Biochemist: The target is proteasome subunit beta type-2 from the melanogaster group, and the binder is a 68-residue minibinder.

Target sequence: MSDGKSSQQEGSMVGLICDDGLILATSSSDNLLYHLEDHIYCCAPRFGIDREKILAVGAEVDSQTRERGEKMTVGQVRDMLCQKYKHEECVNVLLGGQDPLGLHIYSLKPNGGSRRVIYAAKGKESNHTVAYLGEHWNESLKVHQAEQIAKESLQLEDNDYVDMCSVYKTEHRTHMDCDWND

Starting design: GEEYEFDIDDVVNIEQEDDDHYIVVFSDGQRIRISAQQARALKAAIRMNADVELEDEDGNRVTFILPQ

The predicted pose of the binder on its target:
């Protein structure tokens, strides 16, 4: 029975920034890691209103990229997602990616809000996941270490379901004072 | 537990209490005890211009929000 609670599914998800990239992961097959752009993903419920909204954003990103001839930034994708969720009081979406301004994770908030975070968790037992990250996260982690910490934060056992993506920092403009990736 | 949000602009100091604990001191006099690891995460979030969520020793979720 689909009753409009799909964005409040209890599926666990986590995102974290590290030194050379970021991780988005979920311990639930009720969630999907959506690919929105070359270096931008989001984790969200696989079905229902979330699927519809996120696929629409993906199509819009493709259209804008082709029309403008340049890739969308994570902040621009965040704005599109937030607009789709403008009237939703419940939202379980983590957006992560890399652009010329660096590495970004956004946690979507009710009514089209968002927060830029170093890590976040949503869904079942997210309080435990947050507590674990607060005790084990540090900015010097490499992606392989961050992947393990993500799994541990979700309390996964050997045969538990997990889906994960890693976004590596790209040195597109290494001759500048900041990392930019058009 | 309870959930709290604090504006980072209200933090006046992060004082080391001992090897394993720090105290976050707010402009209104409020004090929150966090672990050394959590203090490291808070300081990193400030440098990275990002929010951070922590769990205090009482099991409350505490979010430090940076100006957008």
């Amino acid at each position: 029975m689909s009753d409009g609670k799909s964005s409040q599914q209890e599926g666990s998800m986590v995102g974290l920034i590290c030194d050379d990239g970021l991780i988005l992961a979920t311990s639930s097959s009720d969630n999907l890691l959506y690919h929105l752009e070359d270096h931008i993903y989001c984790c969200a419920p696989r079905f229902g209103i979330d699927r519809e909204k996120i696929l629409a954003v993906g199509a819009e990103v493709d259209s804008q990229t082709r029309e403008r001839g340049e890739k969308m930034t994570v902040g621009q994708v965040r704005d599109m997602l937030c607009q789709k969720y403008k009237h939703e009081e419940c939202v379980n979406v983590l957006l992560g990616g890399q652009d010329p301004l660096g590495l970004h994770i956004y946690s979507l908030k009710p009514n089209g809000g968002s927060r830029r975070v170093i890590y976040a968790a949503k869904g079942k037992e997210s309080n435990h996941t947050v507590a674990y990250l607060g005790e084990h996260w540090n900015e010097s982690l490499k992606v392989h270490q961050a992947e393990q910490i993500a799994k541990e934060s979700l309390q996964l056992e050997d045969n538990d379901y997990v889906d994960m993506c890693s976004v590596y920092k790209t040195e597109h403009r290494t001759h500048m004072d900041c990392d930019w990736n058009d | 537990g309870e959930e709290y949000e604090f504006d980072i602009d209200d933090v006046v100091n992060i004082e080391q209490e001992d090897d394993d604990h720090y105290i976050v001191v707010f402009s209104d006099g409020q004090r929150i005890r966090i672990s050394a690891q959590q203090a490291r995460a808070l300081k990193a979030a400030i440098r990275m211009n990002a929010d951070v969520e922590l769990e205090d020793e009482d099991g409350n979720r505490v979010t430090f929000i940076l100006p957008q």

How do they sit together?

Structural biologist: Nothing here is measured in a lab: the structures are computed, and each effect is judged by how the predicted interface rates. The binder's helix 1 lies across the target's I118 and W137, with binder R47 forming a salt bridge to target E139. The binder's strand 5 makes backbone hydrogen bonds along target residues R116 to Y119, then reaches the target helix carrying A131.

Biochemist: Start with M48->P in the binder. What does the methionine touch?

Structural biologist: From helix 1 it rests against the target's I17, I118 and W137, with a backbone hydrogen bond to R116. The swap is predicted to diminish binding sharply, and no reliable pose emerges. Proline probably distorts the helix while giving up nonpolar contact.

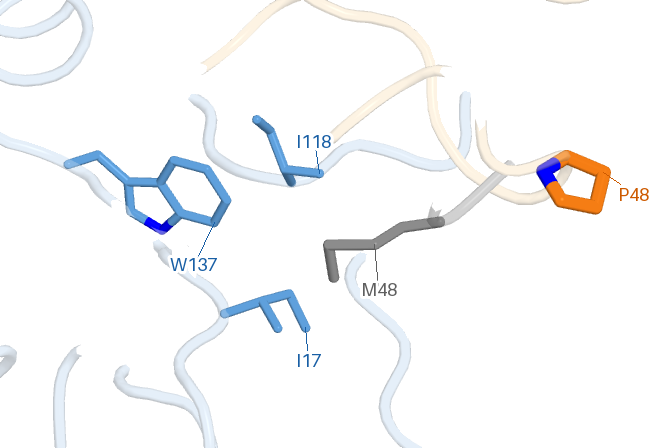
M48->P overlaid on the earlier pose near target I17, I118 and W137, with the old side chain gray, the new one orange and target residues blue. The close-ups each come from a single predicted structure, whose polar contacts are dashed; the text goes by what most predictions agree on, which may be fewer bonds.

Biochemist: What about E5->Q together with A45->K?

Structural biologist: Binder E5, in strand 1, only grazes target R115, while A45, in helix 1, sits against target I118. This mutant scores far below the starting design and cannot be placed with confidence. A long, charged lysine seems ill-suited to that nonpolar contact, but the pair doesn't separate the swaps.

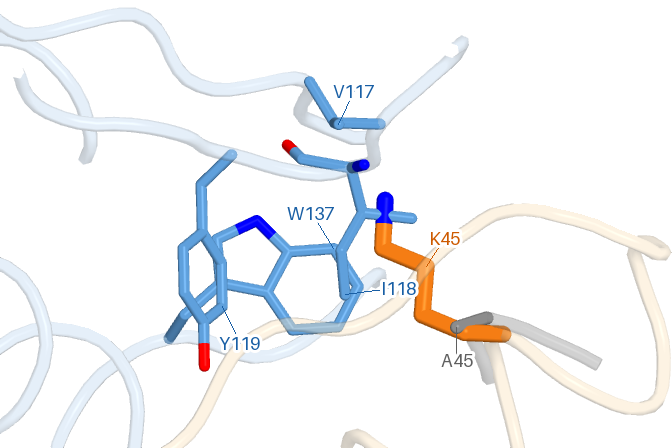
A45->K overlaid on the earlier pose, with target V117, I118, Y119 and W137.

Biochemist: And A41->M?

Structural biologist: This helix 1 alanine lies against the target's W137. Predicted binding diminishes greatly, leaving no dependable pose. Methionine may be too long where the helix passes so close to the tryptophan.

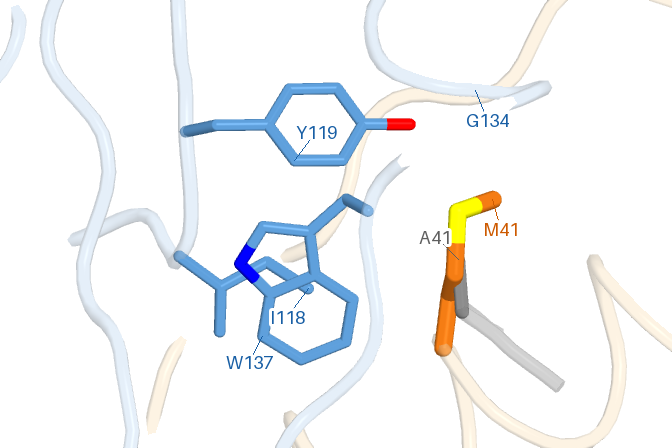
A41->M beside target I118, Y119, G134 and W137.

Biochemist: How does D51->L fare?

Structural biologist: D51, in strand 5, touches target R115 and pairs backbone to backbone with R116 and I118. Leucine scores far below it, and the placement becomes uncertain. Its branched, nonpolar bulk may fit badly beside the arginine and upset the strand pairing.

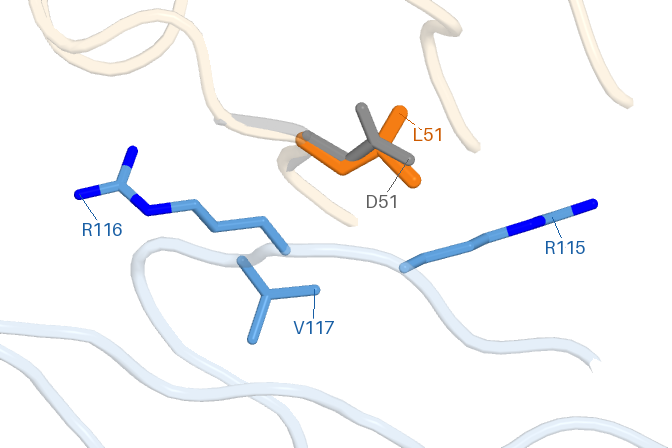
D51->L beside target R115, R116 and V117.

Biochemist: Take M48->S with L54->D.

Structural biologist: M48 covers the target's I17, I118 and W137, and L54, in strand 5, just brushes Y119, V130 and G134. Together the swaps are predicted to diminish binding severely, with no trustworthy pose. Each trades a hydrophobic side chain for a polar one, so either could be responsible.

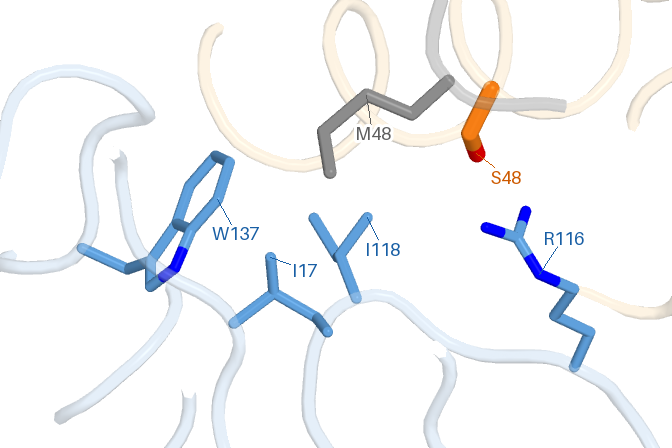
M48->S overlaid on the earlier pose, with target I17, R116, I118 and W137.

Biochemist: What does M48->D do by itself?

Structural biologist: It removes the same methionine from that nonpolar patch. The mutant scores far below the starting design and finds no convincing position. A short, charged side chain would cover the target's isoleucines poorly and be costly to bury.

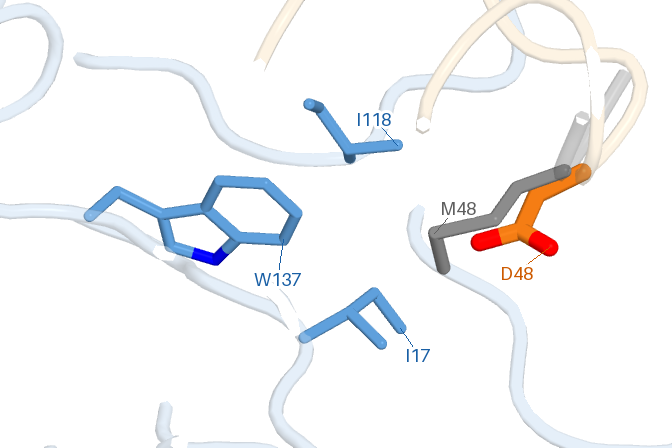
M48->D near target I17, I118 and W137.

Biochemist: And A45->I?

Structural biologist: The alanine's methyl group meets target I118. With isoleucine, a large drop in binding is predicted, and the pose is unresolved. Since the swap stays hydrophobic, lack of room is the likely trouble.

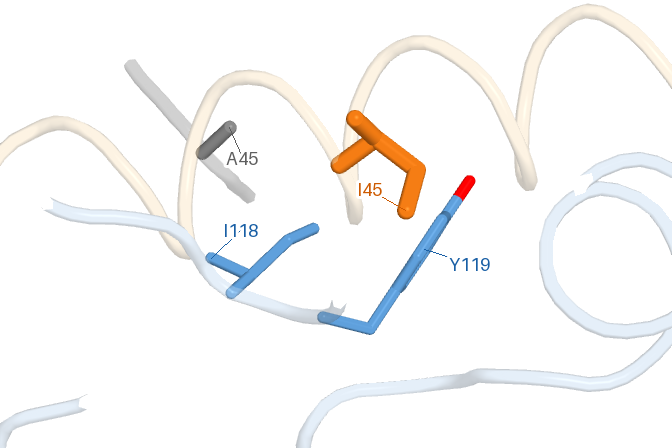
A45->I overlaid on the earlier pose, with target I118 and Y119.

Biochemist: What of A45->P with T63->S?

Structural biologist: A45 supplies that I118 contact, and T63, in strand 6, scarcely reaches target R115. The pair scores far below the starting design, without a credible pose. Proline could kink helix 1, although the serine's share is unknown.

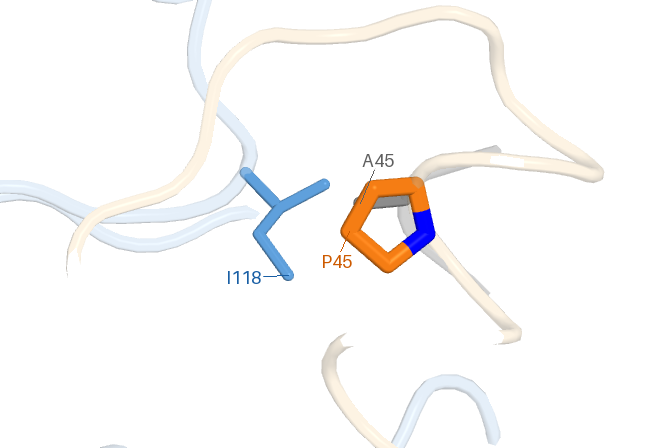
A45->P overlaid on the earlier pose, with target I118.

Biochemist: How about E55->F?

Structural biologist: E55, in strand 5, leans on the target's A131. The swap is predicted to boost binding, and this mutant becomes the working design. The ring spreads over N127, V130 and A131 on the target helix. That packing may help, but so may simply removing a charge from a largely nonpolar spot.

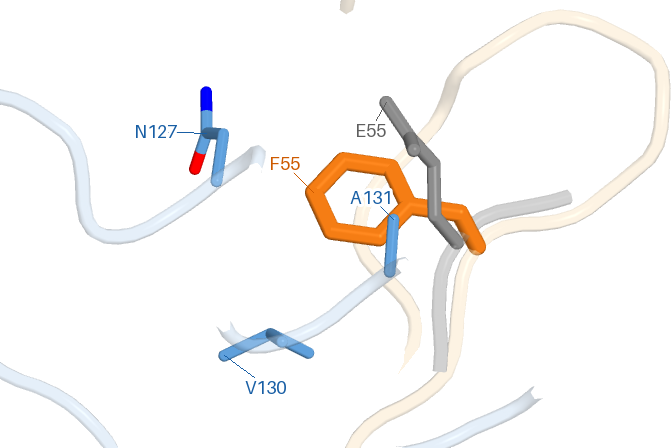
E55->F beside target N127, V130 and A131.

Biochemist: Then what happens with F55->S?

Structural biologist: It takes away the ring lying on those helix residues. The mutant scores about level with the working design, which keeps F55. Serine touches only A131, so the earlier gain probably owes more to losing glutamate than to aromatic packing.

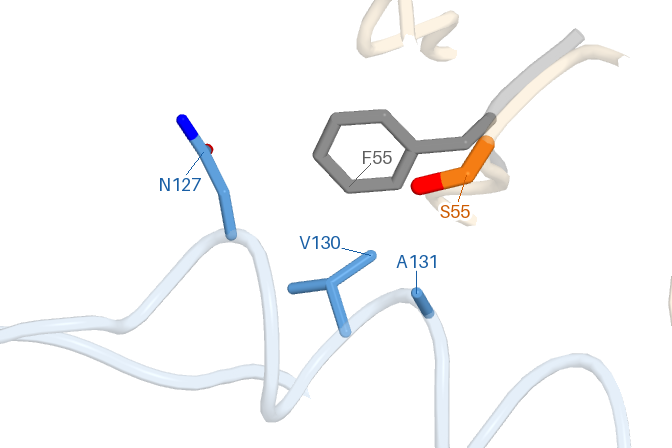
F55->S beside target N127, V130 and A131.

Biochemist: What about M48->L?

Structural biologist: In the working design, M48 contacts the target's I17 and I118 and has its backbone bond to R116. Predicted binding is essentially unchanged, and methionine stays. Leucine keeps I118 and the backbone bond but loses I17, while binder Q38 picks up contact with target E135. A medium-sized aliphatic side chain appears sufficient here.

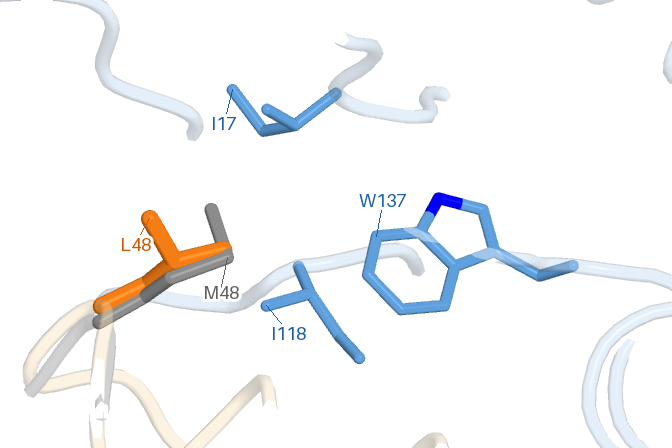
M48->L near target I17, I118 and W137.

Biochemist: And L42->V?

Structural biologist: L42 is in helix 1 and makes no lasting contact with the target. Valine scores above the working design and is carried forward. It has no steady contact either, but binder Q38 now hydrogen-bonds to and packs against target E135, while binder E57 comes near that same negative charge. A subtle shift of the helix is plausible, though the contacts don't establish the cause.

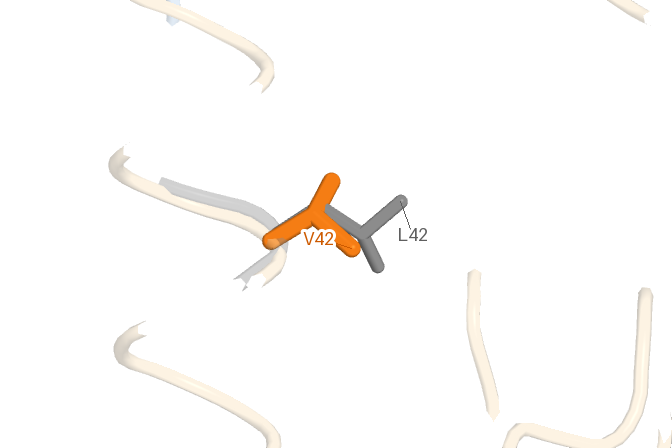
L42->V, with no target residue close enough to draw.

Biochemist: Consider N49->G with D51->A.

Structural biologist: N49, in the loop after helix 1, makes a backbone hydrogen bond to target R116. D51 pairs with R116 and I118, and by now also forms a salt bridge with R115. The mutant scores on a par with the working design, and neither swap is kept. The backbone bonds survive and alanine still touches R115, suggesting that the salt bridge is dispensable.

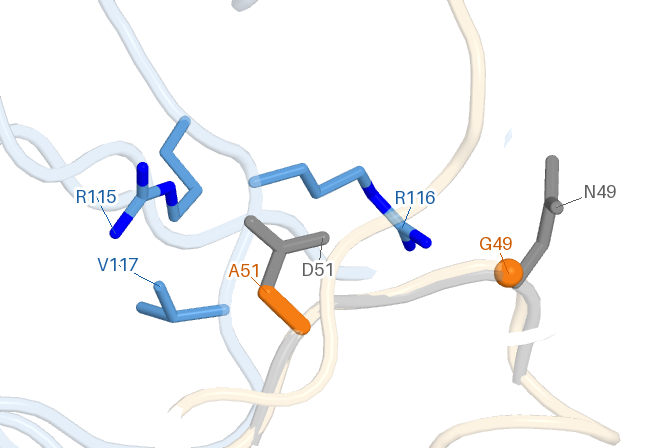
D51->A and N49->G beside target R115, R116 and V117.

Biochemist: What does A50->Q do?

Structural biologist: A50, in that loop, nestles against the target's R116 and V117. Glutamine is predicted to diminish binding drastically. It adds contact with I118, but binder N49 loses its backbone bond to R116, and binder E57 moves away from target E135. The longer side chain probably pushes the loop out of position.

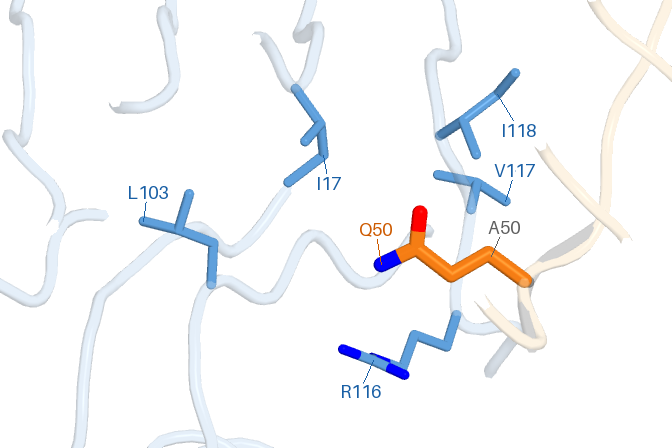
A50->Q among target I17, L103, R116, V117 and I118.

Biochemist: And A45->K alone?

Structural biologist: A45 still rests on target I118. This mutant scores far below the working design and has no reliable pose. Lysine is therefore enough to do the damage without E5->Q, and alongside the isoleucine result it suggests a space that only a small residue fits.

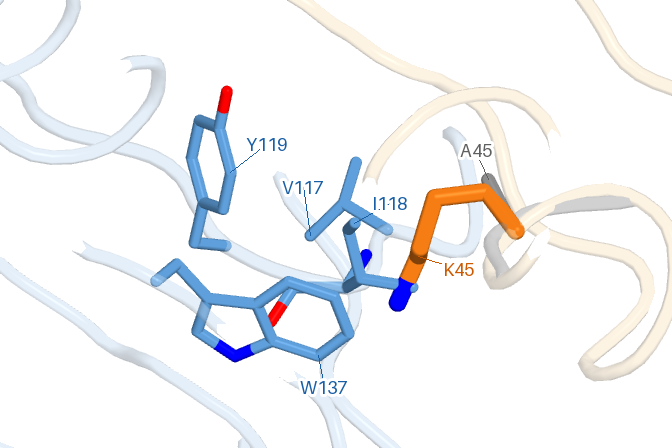
A45->K overlaid on the earlier pose, with target V117, I118, Y119 and W137.

Biochemist: How does M48->Y compare?

Structural biologist: Here the methionine lies on the target's I17, I118 and W137, with its backbone bond to R116. Tyrosine scores below the working design. It retains I17, I118 and the bond, packs on L103 and R116, and hydrogen-bonds to L103's backbone. However, the W137 contact goes, as does binder I65's contact with target R115. The rigid ring may be shifting the binder to make room.

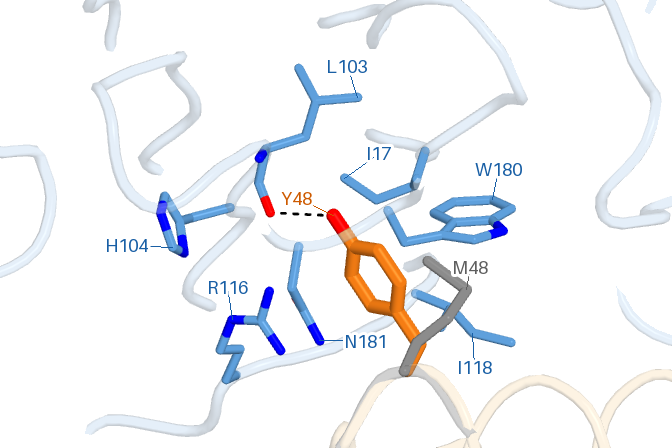
M48->Y with target residues including I17, L103, R116 and I118.

Biochemist: What about D51->A with L54->F?

Structural biologist: D51 has its strand pairing and salt bridge to target R115, while L54 only skims Y119 and V130. The pair is predicted to boost binding, and both swaps join the working design. A51 keeps the pairing and R115 contact without the salt bridge, and F54 lightly brushes Y119, V130 and G134. Binder S35 loses its hydrogen bond to target E135, and binder Q38 stops packing on G134 and E135. These contacts don't explain the gain, and neither swap appears alone, so neither can take the credit.

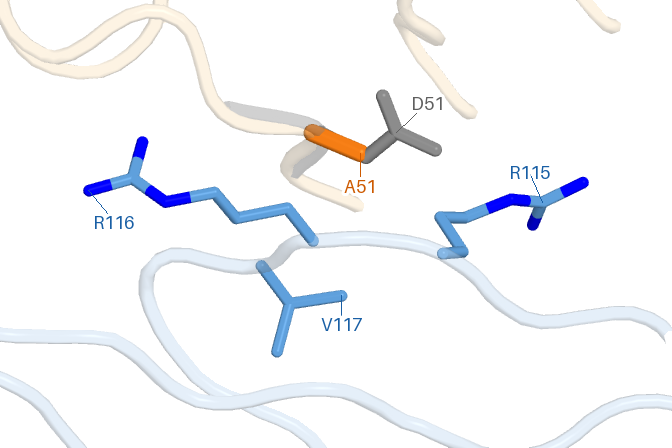
D51->A beside target R115, R116 and V117.

Biochemist: And N13->A?

Structural biologist: N13, in strand 2, has no persistent target contact. No real change in binding is predicted, so asparagine stays. Alanine makes no steady contact either, as expected for a position away from the interface.

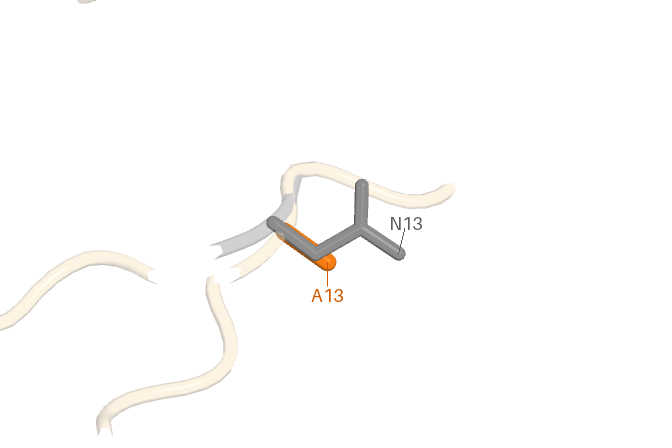
N13->A, with no target residue near enough to show.

Biochemist: Which design comes out best overall?

Structural biologist: The one carrying L42->V, D51->A, L54->F and E55->F. It scores far above the starting design, with a confidently predicted interface.

Final design: GEEYEFDIDDVVNIEQEDDDHYIVVFSDGQRIRISAQQARAVKAAIRMNAAVEFFDEDGNRVTFILPQ

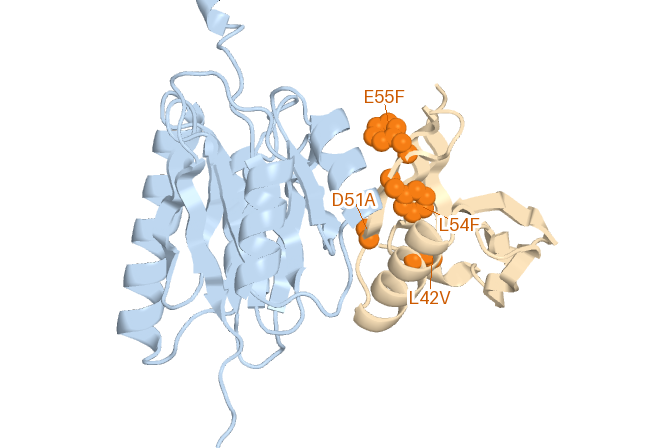
The whole final complex, with the target pale blue, the binder pale orange and side chains that differ from the start as orange spheres.

Biochemist: So what does this target want from a binder?

Structural biologist: The predictions favor a close fit along the target's R115 to Y119, held by backbone hydrogen bonds from binder positions 48, 49, 51 and 53, with V52 against I118 and Y119. Alanine is favored at binder positions 41, 45 and 50, where space seems tight. Position 48 suits a medium-sized hydrophobic residue, methionine or leucine, over target I118. Position 51 accepts aspartate or alanine, and an uncharged residue is preferred at 55, facing target A131. V42 helps, apparently indirectly, while F54 is supported only together with A51.

Around that core, the final model has binder A44 on target W137 and salt bridges from binder E5 and R47 to target R115 and E139, though none is probed alone. The predictions argue against larger side chains at 41, 45 and 50, leucine at 51, proline in the contacting helix, and aspartate or tyrosine at 48, and they give no automatic reward for extra contacts.